# Side-chain preferences of an antibody Fv against an L7Ae-like protein

A surface that mixes charged and nonpolar side chains poses a double problem: a binder must cover the nonpolar patches without burying charges that have no partner. This site on the ribosome-associated L7Ae-like protein from Bacillota was such a surface, with lysines and glutamates lying among isoleucines, valines and a proline. All structures and effects were computed, not measured, with each effect drawn from a comparison of predicted interfaces.

Target sequence: MVERLKSAKKKTVGTKQTIKAVEKGEAKVVFIARDAEKHIVAPLEKLCSERSIEVVYIDSMKQLGEICGIEVGAASAAIL

Starting Fv: VH: QITLKESGPTLVKPTQTLTLTCTVSGFSLTRYDVHWIRQPPGKALEWLGVIEGDGDKEYNAAFMSRLTITKDNSKNQVVLTMNNMDPVDTATYYCARTGFIDDLMDYWGQGTLVTVSS VL: DIQMTQSPSSLSASVGDRVTITCKASQDIVFMLAWYQQKPGKAPKLLIYDAIKRETGVPDRFSGSGYGTDFTFTISSLQPEDIATYFCQQDYSLPWTFGQGTKLEIK

Backbone model:
């Protein structure tokens, strides 16, 4: 699943963009960092559960940022 | 230092076209989005539109029939063009930047007051 | 478009007072709300983003809270330099929209 996110042409990076994509019904798979701030990711987790969207957990924000090809940590991301 | 600065005419007659230039420094227009926002005297800010790092644009539907945003990445310039100006368009016009990921307007220009009057 | 309703429209308080300003969104915007300070003749300055996070260099007397439609901005101990107009802004959907502002004065 990680390799699909790394190579995806259509993706979101960051929790704001990911929440918006899930609400629009555009997200196929959501990725959440285990060390992400709960205030930020809890709404996304709830939304994914309500919409039956697959969630894949990544060990850290640093790892998720690296998978997405950015120089900062990411709390979440999605494949569109 | 990251800066944005608006320039252009400060007085425009009704029906004329306004052209404002936002000149940026300290960041690349290919990596950051630039927004135009205006503030009529004593009123709330109004978002006009954005030109993204990749050149994609979004306009506020209320203005999109007469609004154009363009840029020249090599000149560090973003240009706002607004046709058919009316006295209600009198406002201070700002440019501001955001990155692709965070949508934070962290740097703003100083603004330029444009008065539309006969 | 998402309407942002601020209250109060103006507020007068003394140095050292706790100041609270509220902002209500016309629809659920989750946590996607920012607070700005604007002094006369100046551009807005970002203070709070994502409802609760302080921008770099913003004093910790400024804080935000809320989720969904109801948001609160607080100055825990008002300082003389805090005379300004304060605005909320939603960044949930385009067009981004702003509250009318709260003019803060010191007695």
């Amino acid at each position: 699943m990680v390799e699909r996110l790394k190579s995806a042409k259509k993706k979101t990076v960051g929790t704001k963009q990911t929440i918006k994509a899930v609400e629009k019904g555009e997200a196929k798979v959501v990725f959440i960092a285990r060390d992400a701030e709960k205030h930020i990711v809890a709404p996304l987790e709830k939304l994914c559960s309500e919409r039956s969207i697959e969630v894949v957990y990544i060990d850290s924000m640093k790892q998720l940022g690296e998978i997405c090809g950015i120089e900062v940590g990411a709390a979440s991301a999605a494949i569109l | 230092q990251i800066t944005l600065k608006e320039s252009g005419p400060t007085l425009v007659k009704p029906t004329q076209t306004l052209t404002l230039t936002c000149t940026v420094s300290g960041f690349s227009l290919t990596r950051y989005d630039v927004h135009w926002i205006r503030q009529p005297p004593g009123k709330a800010l109004e978002w006009l539109g954005v030109i993204e790092g990749d050149g994609d644009k979004e306009y506020n539907a209320a203005f999109m029939s007469r609004l154009t945003i363009t840029k020249d990445n090599s000149k560090n310039q973003v240009v706002l063009t607004m046709n058919n100006m009316d006295p209600v368009d009198t406002a201070t016009y700002y440019c501001a930047r955001t990155g692709f990921i965070d949508d934070l307007m962290d740097y703003w220009g100083q603004g330029t007051l444009v008065t539309v009057s006969s | 478009d998402i309407q942002m309703t601020q209250s109060p429209s103006s507020l007068s308080a003394s140095v050292g007072d706790r100041v609270t300003i509220t902002c209500k969104a016309s629809q659920d915007i989750v946590f996607m709300l920012a607070w700005y300070q604007q002094k006369p003749g100046k551009a807005p300055k970002l203070l709070i983003y994502d409802a609760i996070k302080r921008e770099t260099g913003v004093p910790d007397r400024f804080s935000g809270s809320g989720y969904g439609t109801d948001f609160t901005f607080t100055i825990s101990s008002l300082q003389p330099e805090d005379i300004a107009t304060y605005f909320c802004q939603q960044d949930y959907s385009l067009p981004w929209t702003f509250g009318q502002g709260t003019k803060l004065e010191i007695k």

Residues were numbered sequentially along each chain, not by an antibody convention. Each step was made on the best design so far and compared with it.

## Light-chain CDR-L2 and CDR-L1

Step 1 changed light-chain lysine 53 to alanine in CDR-L2, and the mutant was predicted to bind about as well as the starting design. Lys53 had rested against target Ile40, whereas alanine kept no stable contact, suggesting that the lysine brought little net benefit. The change was not kept.

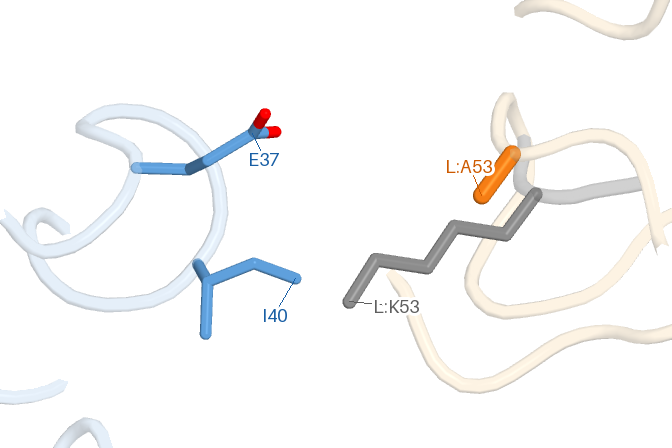
Light-chain lysine 53 to alanine, with the old side chain in gray, the new one in orange and target Glu37 and Ile40 in blue. Here and below, any dashes link polar atoms that lie close in one sampled model; the discussion ignores those that don't recur across predictions.

Step 2, light-chain phenylalanine 31 to isoleucine in CDR-L1, gave a weaker predicted hit than the start. Phe31 had covered target Thr15, Lys16, Ile19 and Ile40. The variant could not be placed reliably, but a smaller, branched side chain may have been unable to span this helical patch.

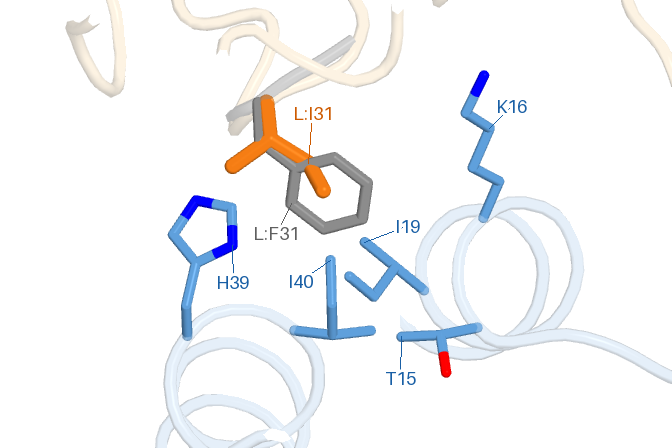
Light-chain phenylalanine 31 to isoleucine, overlaid on the earlier pose, with target Thr15, Lys16, Ile19, His39 and Ile40.

In step 3, light-chain phenylalanine 31 to histidine left the Fv a weaker predicted binder. Its position on the target was again uncertain. Histidine retained a ring, though perhaps one too small and polar to replace phenylalanine against target Ile19 and Ile40.

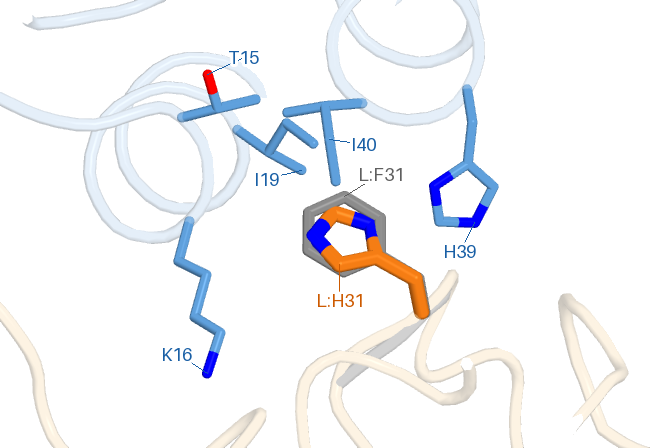
Light-chain phenylalanine 31 to histidine, overlaid on the earlier pose, with target Thr15, Lys16, Ile19, His39 and Ile40.

In step 4, with light-chain methionine 32 to isoleucine in CDR-L1, predicted binding went down. Met32 had lain along target Lys16, Ile19 and Lys20, and no dependable arrangement emerged for its replacement. Flexible methionine plausibly followed the helix better than branched isoleucine could. The start remained the best design so far.

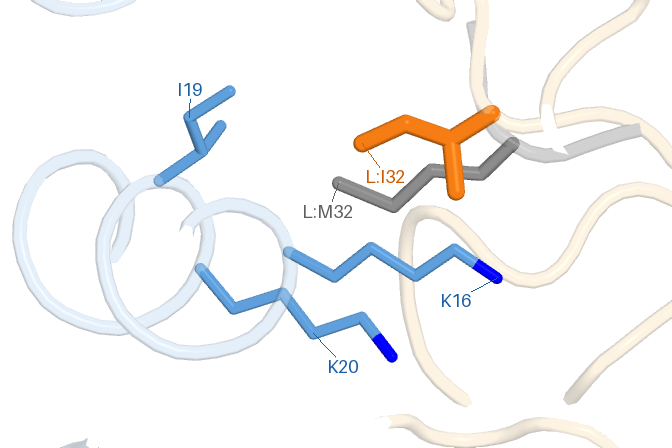
Light-chain methionine 32 to isoleucine, beside target Lys16, Ile19 and Lys20.

## Heavy-chain CDR-H3

Step 5, heavy-chain glycine 99 to phenylalanine, was predicted to be beneficial for binding. Glycine had made no lasting contact, while the new ring lay against Val72 in a target loop. The added nonpolar packing apparently outweighed two losses: the salt bridge from heavy-chain Asp103 to target Lys20, and the contact of light-chain Lys53 with target Ile40. Phe99 was carried forward.

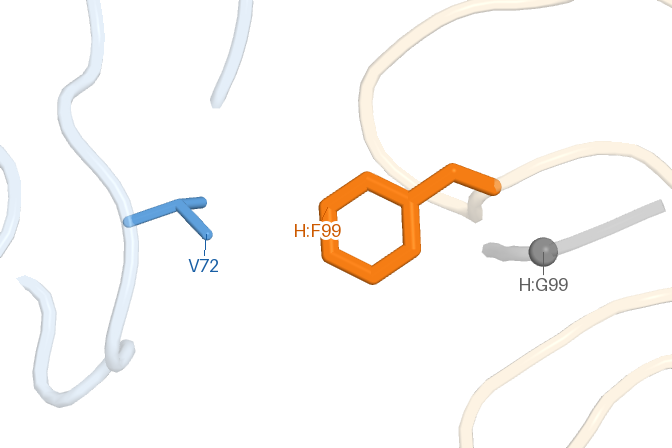
Heavy-chain glycine 99 to phenylalanine, beside target Val72.

Step 6 changed heavy-chain isoleucine 101 to glutamate, and the mutant was expected to bind far less avidly than the best design so far. Ile101 had met target Ile70, whereas the variant had no reliable binding geometry. Placing a charge against a nonpolar surface probably cost hydration without supplying a partner.

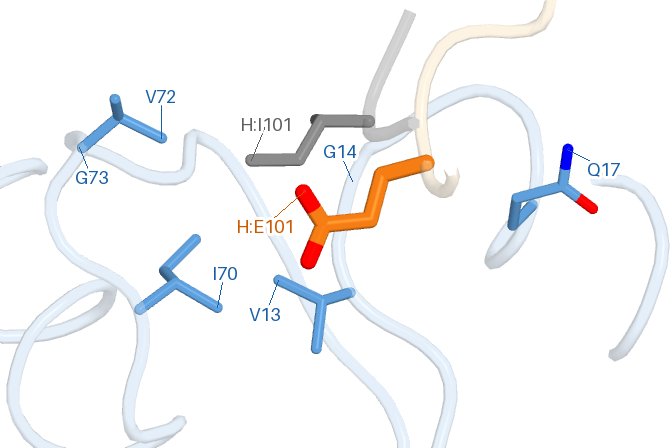
Heavy-chain isoleucine 101 to glutamate, with target Val13, Gly14, Gln17, Ile70, Val72 and Gly73.

## Around target Lys16 and Lys20

Step 7 combined heavy-chain isoleucine 101 to alanine with light-chain aspartate 91 to glutamate, giving a far weaker predicted hit. Ile101 had touched target Ile70, and Asp91, in CDR-L3, had formed a salt bridge with target Lys16 and a backbone hydrogen bond to Lys20. The new complex was uncertain, and lost packing, an overlong acid or both could have been responsible.

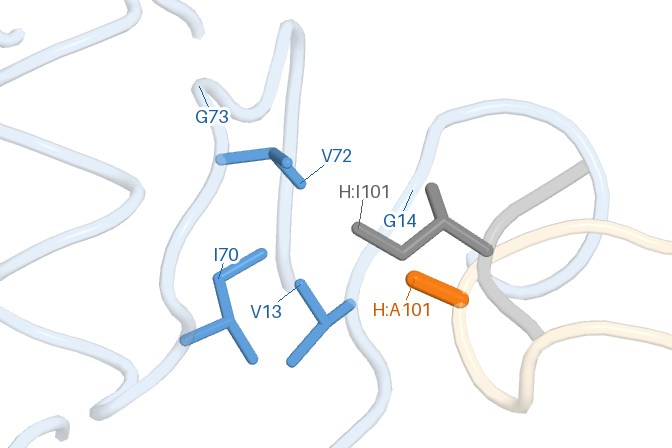
Heavy-chain isoleucine 101 to alanine, with target Val13, Gly14, Ile70, Val72 and Gly73.

In step 8, light-chain aspartate 91 to isoleucine left the Fv a much weaker binder in the prediction. No trustworthy placement resulted, but isoleucine could not have kept the salt bridge to target Lys16. Made alone, this change pointed to the importance of that charge pair.

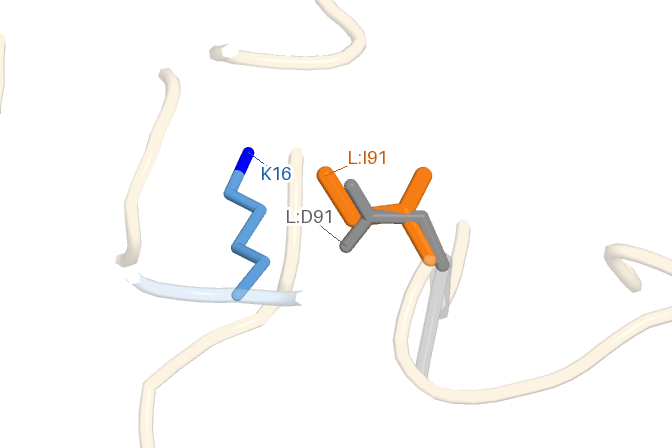
Light-chain aspartate 91 to isoleucine, beside target Lys16.

In step 9, with light-chain methionine 32 to glutamate, computed binding fell sharply. The variant's contacts could not be assigned. Although target Lys16 and Lys20 might seem to invite an acid, methionine had probably been using their hydrocarbon stems, together with Ile19, as a nonpolar surface. Heavy-chain Phe99 remained the only change kept.

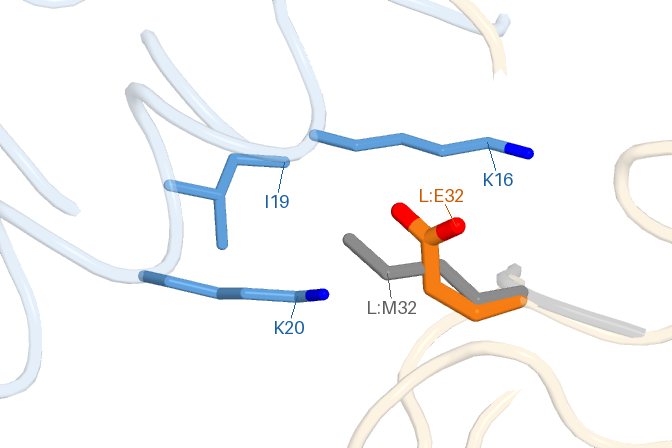
Light-chain methionine 32 to glutamate, overlaid on the earlier pose, with target Lys16, Ile19 and Lys20.

## Light-chain CDR-L2 and CDR-L3

Step 10, light-chain lysine 53 to serine, was predicted to favor binding. In the design carrying heavy-chain Phe99, Lys53 had leaned on target Glu37 and formed a salt bridge with it, while serine only grazed Glu37 and His39. These contacts did not explain the gain, and alanine in step 1 had been tested in a different background. Ser53 was carried forward.

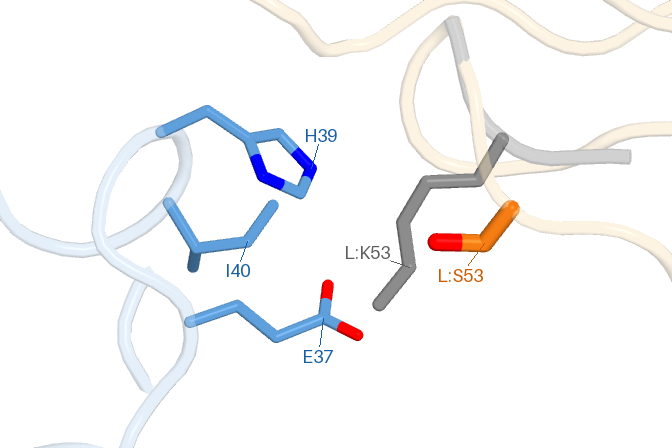
Light-chain lysine 53 to serine, with target Glu37, His39 and Ile40.

Step 11 changed light-chain isoleucine 52 to asparagine in CDR-L2, and the mutant was expected to bind less avidly. Ile52 had rested on target His39, but asparagine found no regular partner, and light-chain Phe31 and Asp50 both lost contact with target Ile40. Polar contacts also shifted: heavy-chain Asp103 engaged target Gln17 and Lys20, and a backbone hydrogen bond to Lys20 passed from light-chain Tyr92 to Asp91. These apparently did not make up for the lost packing.

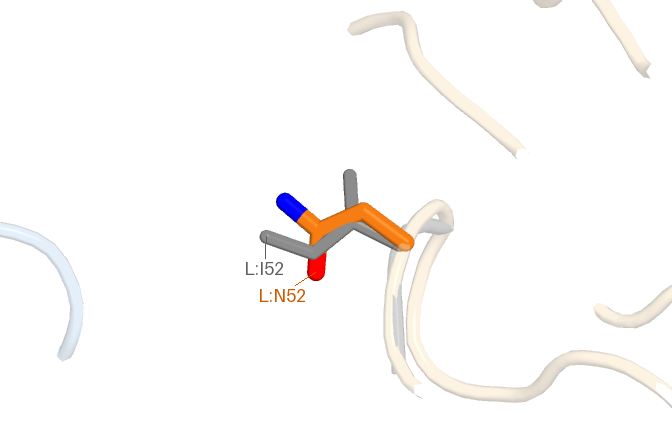
Light-chain isoleucine 52 to asparagine, with the old binder overlaid on the new pose and no target residue near enough to draw.

Step 12 paired light-chain isoleucine 52 to threonine with light-chain aspartate 91 to tyrosine, and the predicted hit was far weaker. The original residues had contacted target His39 and Lys16, respectively, while the variant's orientation was unresolved. Losing the salt bridge to Lys16 would fit step 8, but the two changes could not be separated.

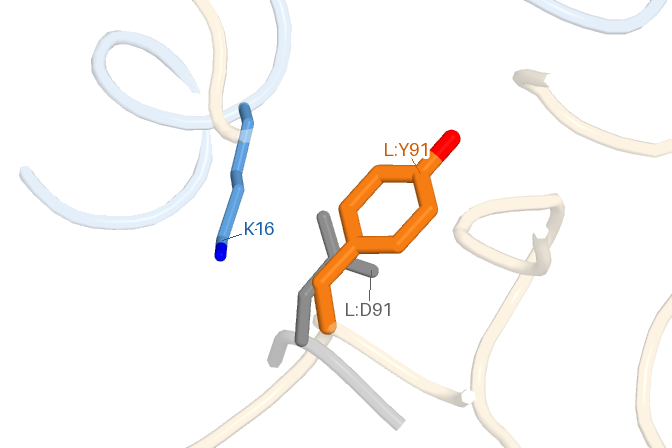
Light-chain aspartate 91 to tyrosine, beside target Lys16.

In step 13, with heavy-chain phenylalanine 100 to glycine in CDR-H3 and light-chain tyrosine 92 to phenylalanine in CDR-L3, modelled binding went down. Both positions kept their backbone hydrogen bonds, to target Gln17 and Lys20 respectively. Phe92 touched target Glu23 but lacked the hydroxyl that had bonded to it. That loss, or greater loop flexibility from glycine, may have been the cause.

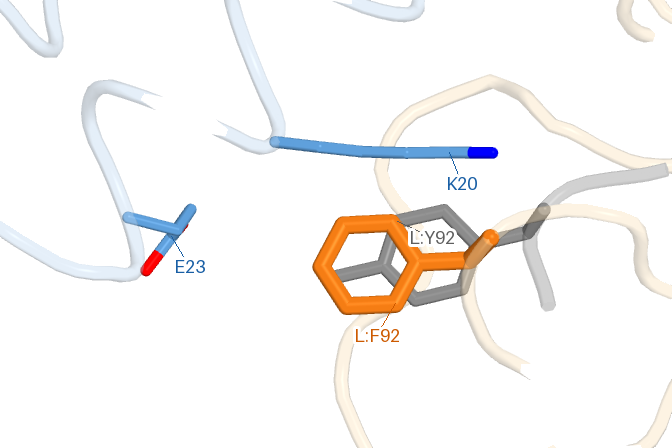
Light-chain tyrosine 92 to phenylalanine, with target Lys20 and Glu23.

In step 14, light-chain tyrosine 92 to isoleucine left the Fv a far weaker predicted binder. The backbone bond to target Lys20 survived, but contact with Glu23 disappeared, suggesting a role for the ring and its hydroxyl. As in steps 11 and 13, heavy-chain Asp103 and light-chain Asp91 gained polar contacts without rescuing the variant. The design from step 10 remained the best so far.

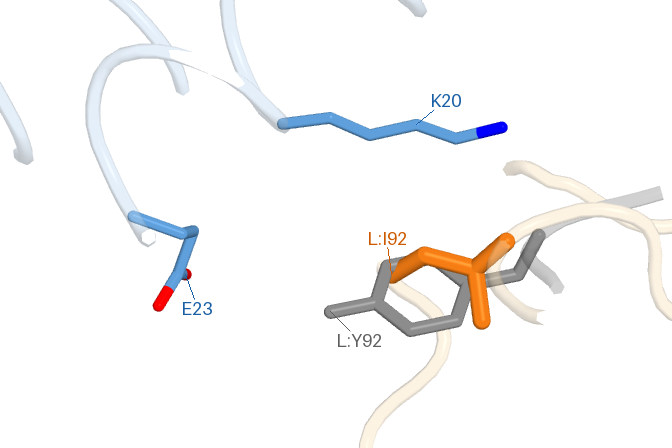
Light-chain tyrosine 92 to isoleucine, with target Lys20 and Glu23.

## Around target Pro43, Val13 and His39

Step 15, light-chain valine 30 to alanine in CDR-L1, was predicted to be strongly detrimental to binding. Valine had sat against target Pro43, whereas alanine held no consistent contact. The shorter side chain presumably could not reach the nonpolar proline ring.

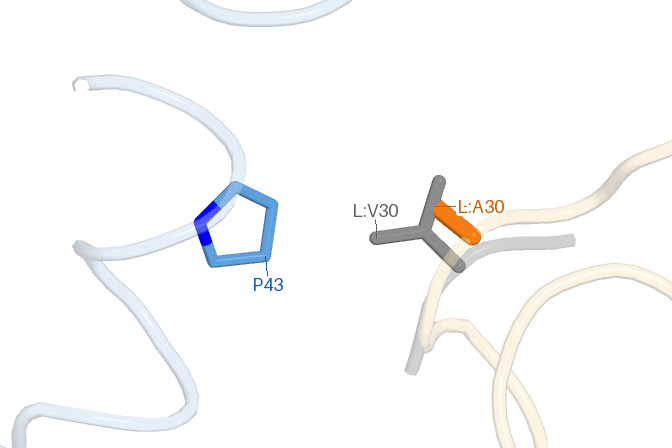
Light-chain valine 30 to alanine, beside target Pro43.

Step 16 changed heavy-chain isoleucine 101 to tyrosine and light-chain isoleucine 52 to glutamine, and the mutant was expected to bind far less avidly. Ile101 by then lay against target Val13, and tyrosine reached both Val13 and Gly14. Glutamine preserved the contact with target His39. Contacts were also gained elsewhere, so the contact pattern did not account for the decline. Neither change was kept.

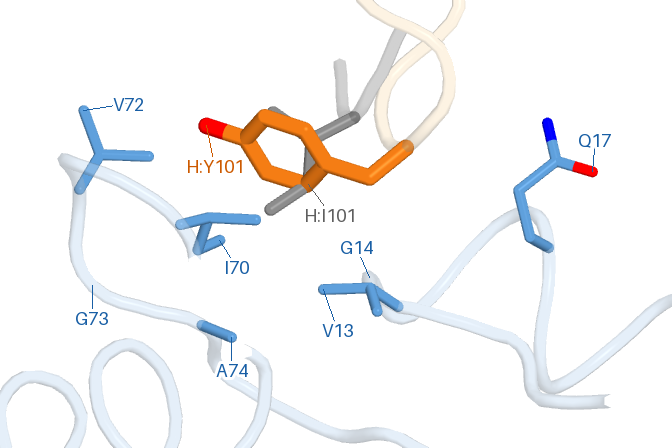
Heavy-chain isoleucine 101 to tyrosine, with target Val13, Gly14, Gln17, Ile70, Val72, Gly73 and Ala74.

Step 17 combined light-chain valine 30 to tyrosine with light-chain phenylalanine 31 to tyrosine, giving a stronger predicted hit than the best design so far. Where valine had touched only target Pro43, Tyr30 also reached Ile19, Glu23 and Leu47 and hydrogen-bonded to Glu23. Tyr31 retained the contacts with target Lys16, Ile40 and Pro43 but not Ile19, and light-chain Tyr92 gained packing against Glu23. Broader coverage of the helices plausibly helped, although neither change was tested alone. Both were kept.

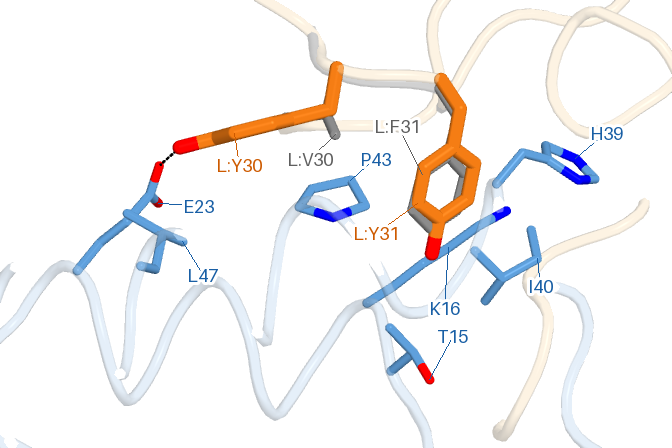
Light-chain valine 30 to tyrosine and phenylalanine 31 to tyrosine, with target Thr15, Lys16, Glu23, His39, Ile40, Pro43 and Leu47.

## The whole interface

The best design overall came from step 17 and carried heavy-chain Phe99 with light-chain Tyr30, Tyr31 and Ser53. It was predicted to bind far better than the start, and its interface was modelled with confidence.

Final Fv: VH: QITLKESGPTLVKPTQTLTLTCTVSGFSLTRYDVHWIRQPPGKALEWLGVIEGDGDKEYNAAFMSRLTITKDNSKNQVVLTMNNMDPVDTATYYCARTFFIDDLMDYWGQGTLVTVSS VL: DIQMTQSPSSLSASVGDRVTITCKASQDIYYMLAWYQQKPGKAPKLLIYDAISRETGVPDRFSGSGYGTDFTFTISSLQPEDIATYFCQQDYSLPWTFGQGTKLEIK

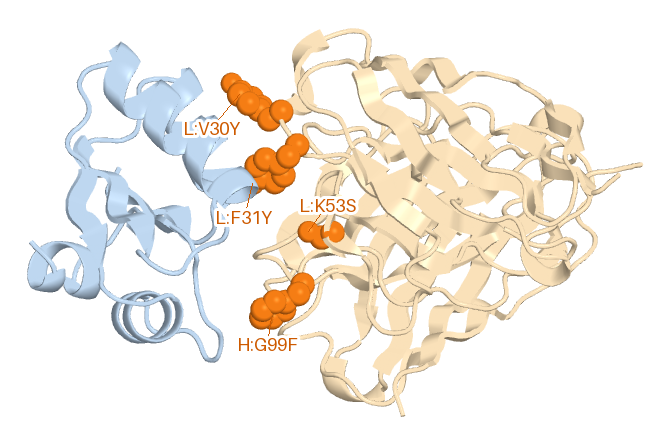
The final complex, with the target in pale blue, the binder in pale orange and side chains that differ from the start as orange spheres.

On the target helices, the predictions favored broad packing with well-placed polar groups. Light-chain tyrosines 30 and 31 covered the surface around target Pro43, flexible light-chain Met32 lay along Lys16 and Ile19, and nonpolar light-chain Ile52 met His39. Target Lys16 was paired with light-chain Asp91 and the untested Asp50, while target Glu23 accepted hydrogen bonds from light-chain Tyr30 and Tyr92. On the neighboring strand and loops, the preference was for hydrophobic heavy-chain residues: Phe99 against target Val72, and Ile101 against Val13, Gly14 and Ala74. At light-chain position 53, a small serine was preferred to lysine.

The predictions disfavored acids at light-chain 32 or heavy-chain 101. In the light chain, they also argued against shrinking position 30 or 31, placing isoleucine at 32 or asparagine at 52, and giving up Asp91 or Tyr92. Extra polar contacts elsewhere were no dependable substitute for these side chains.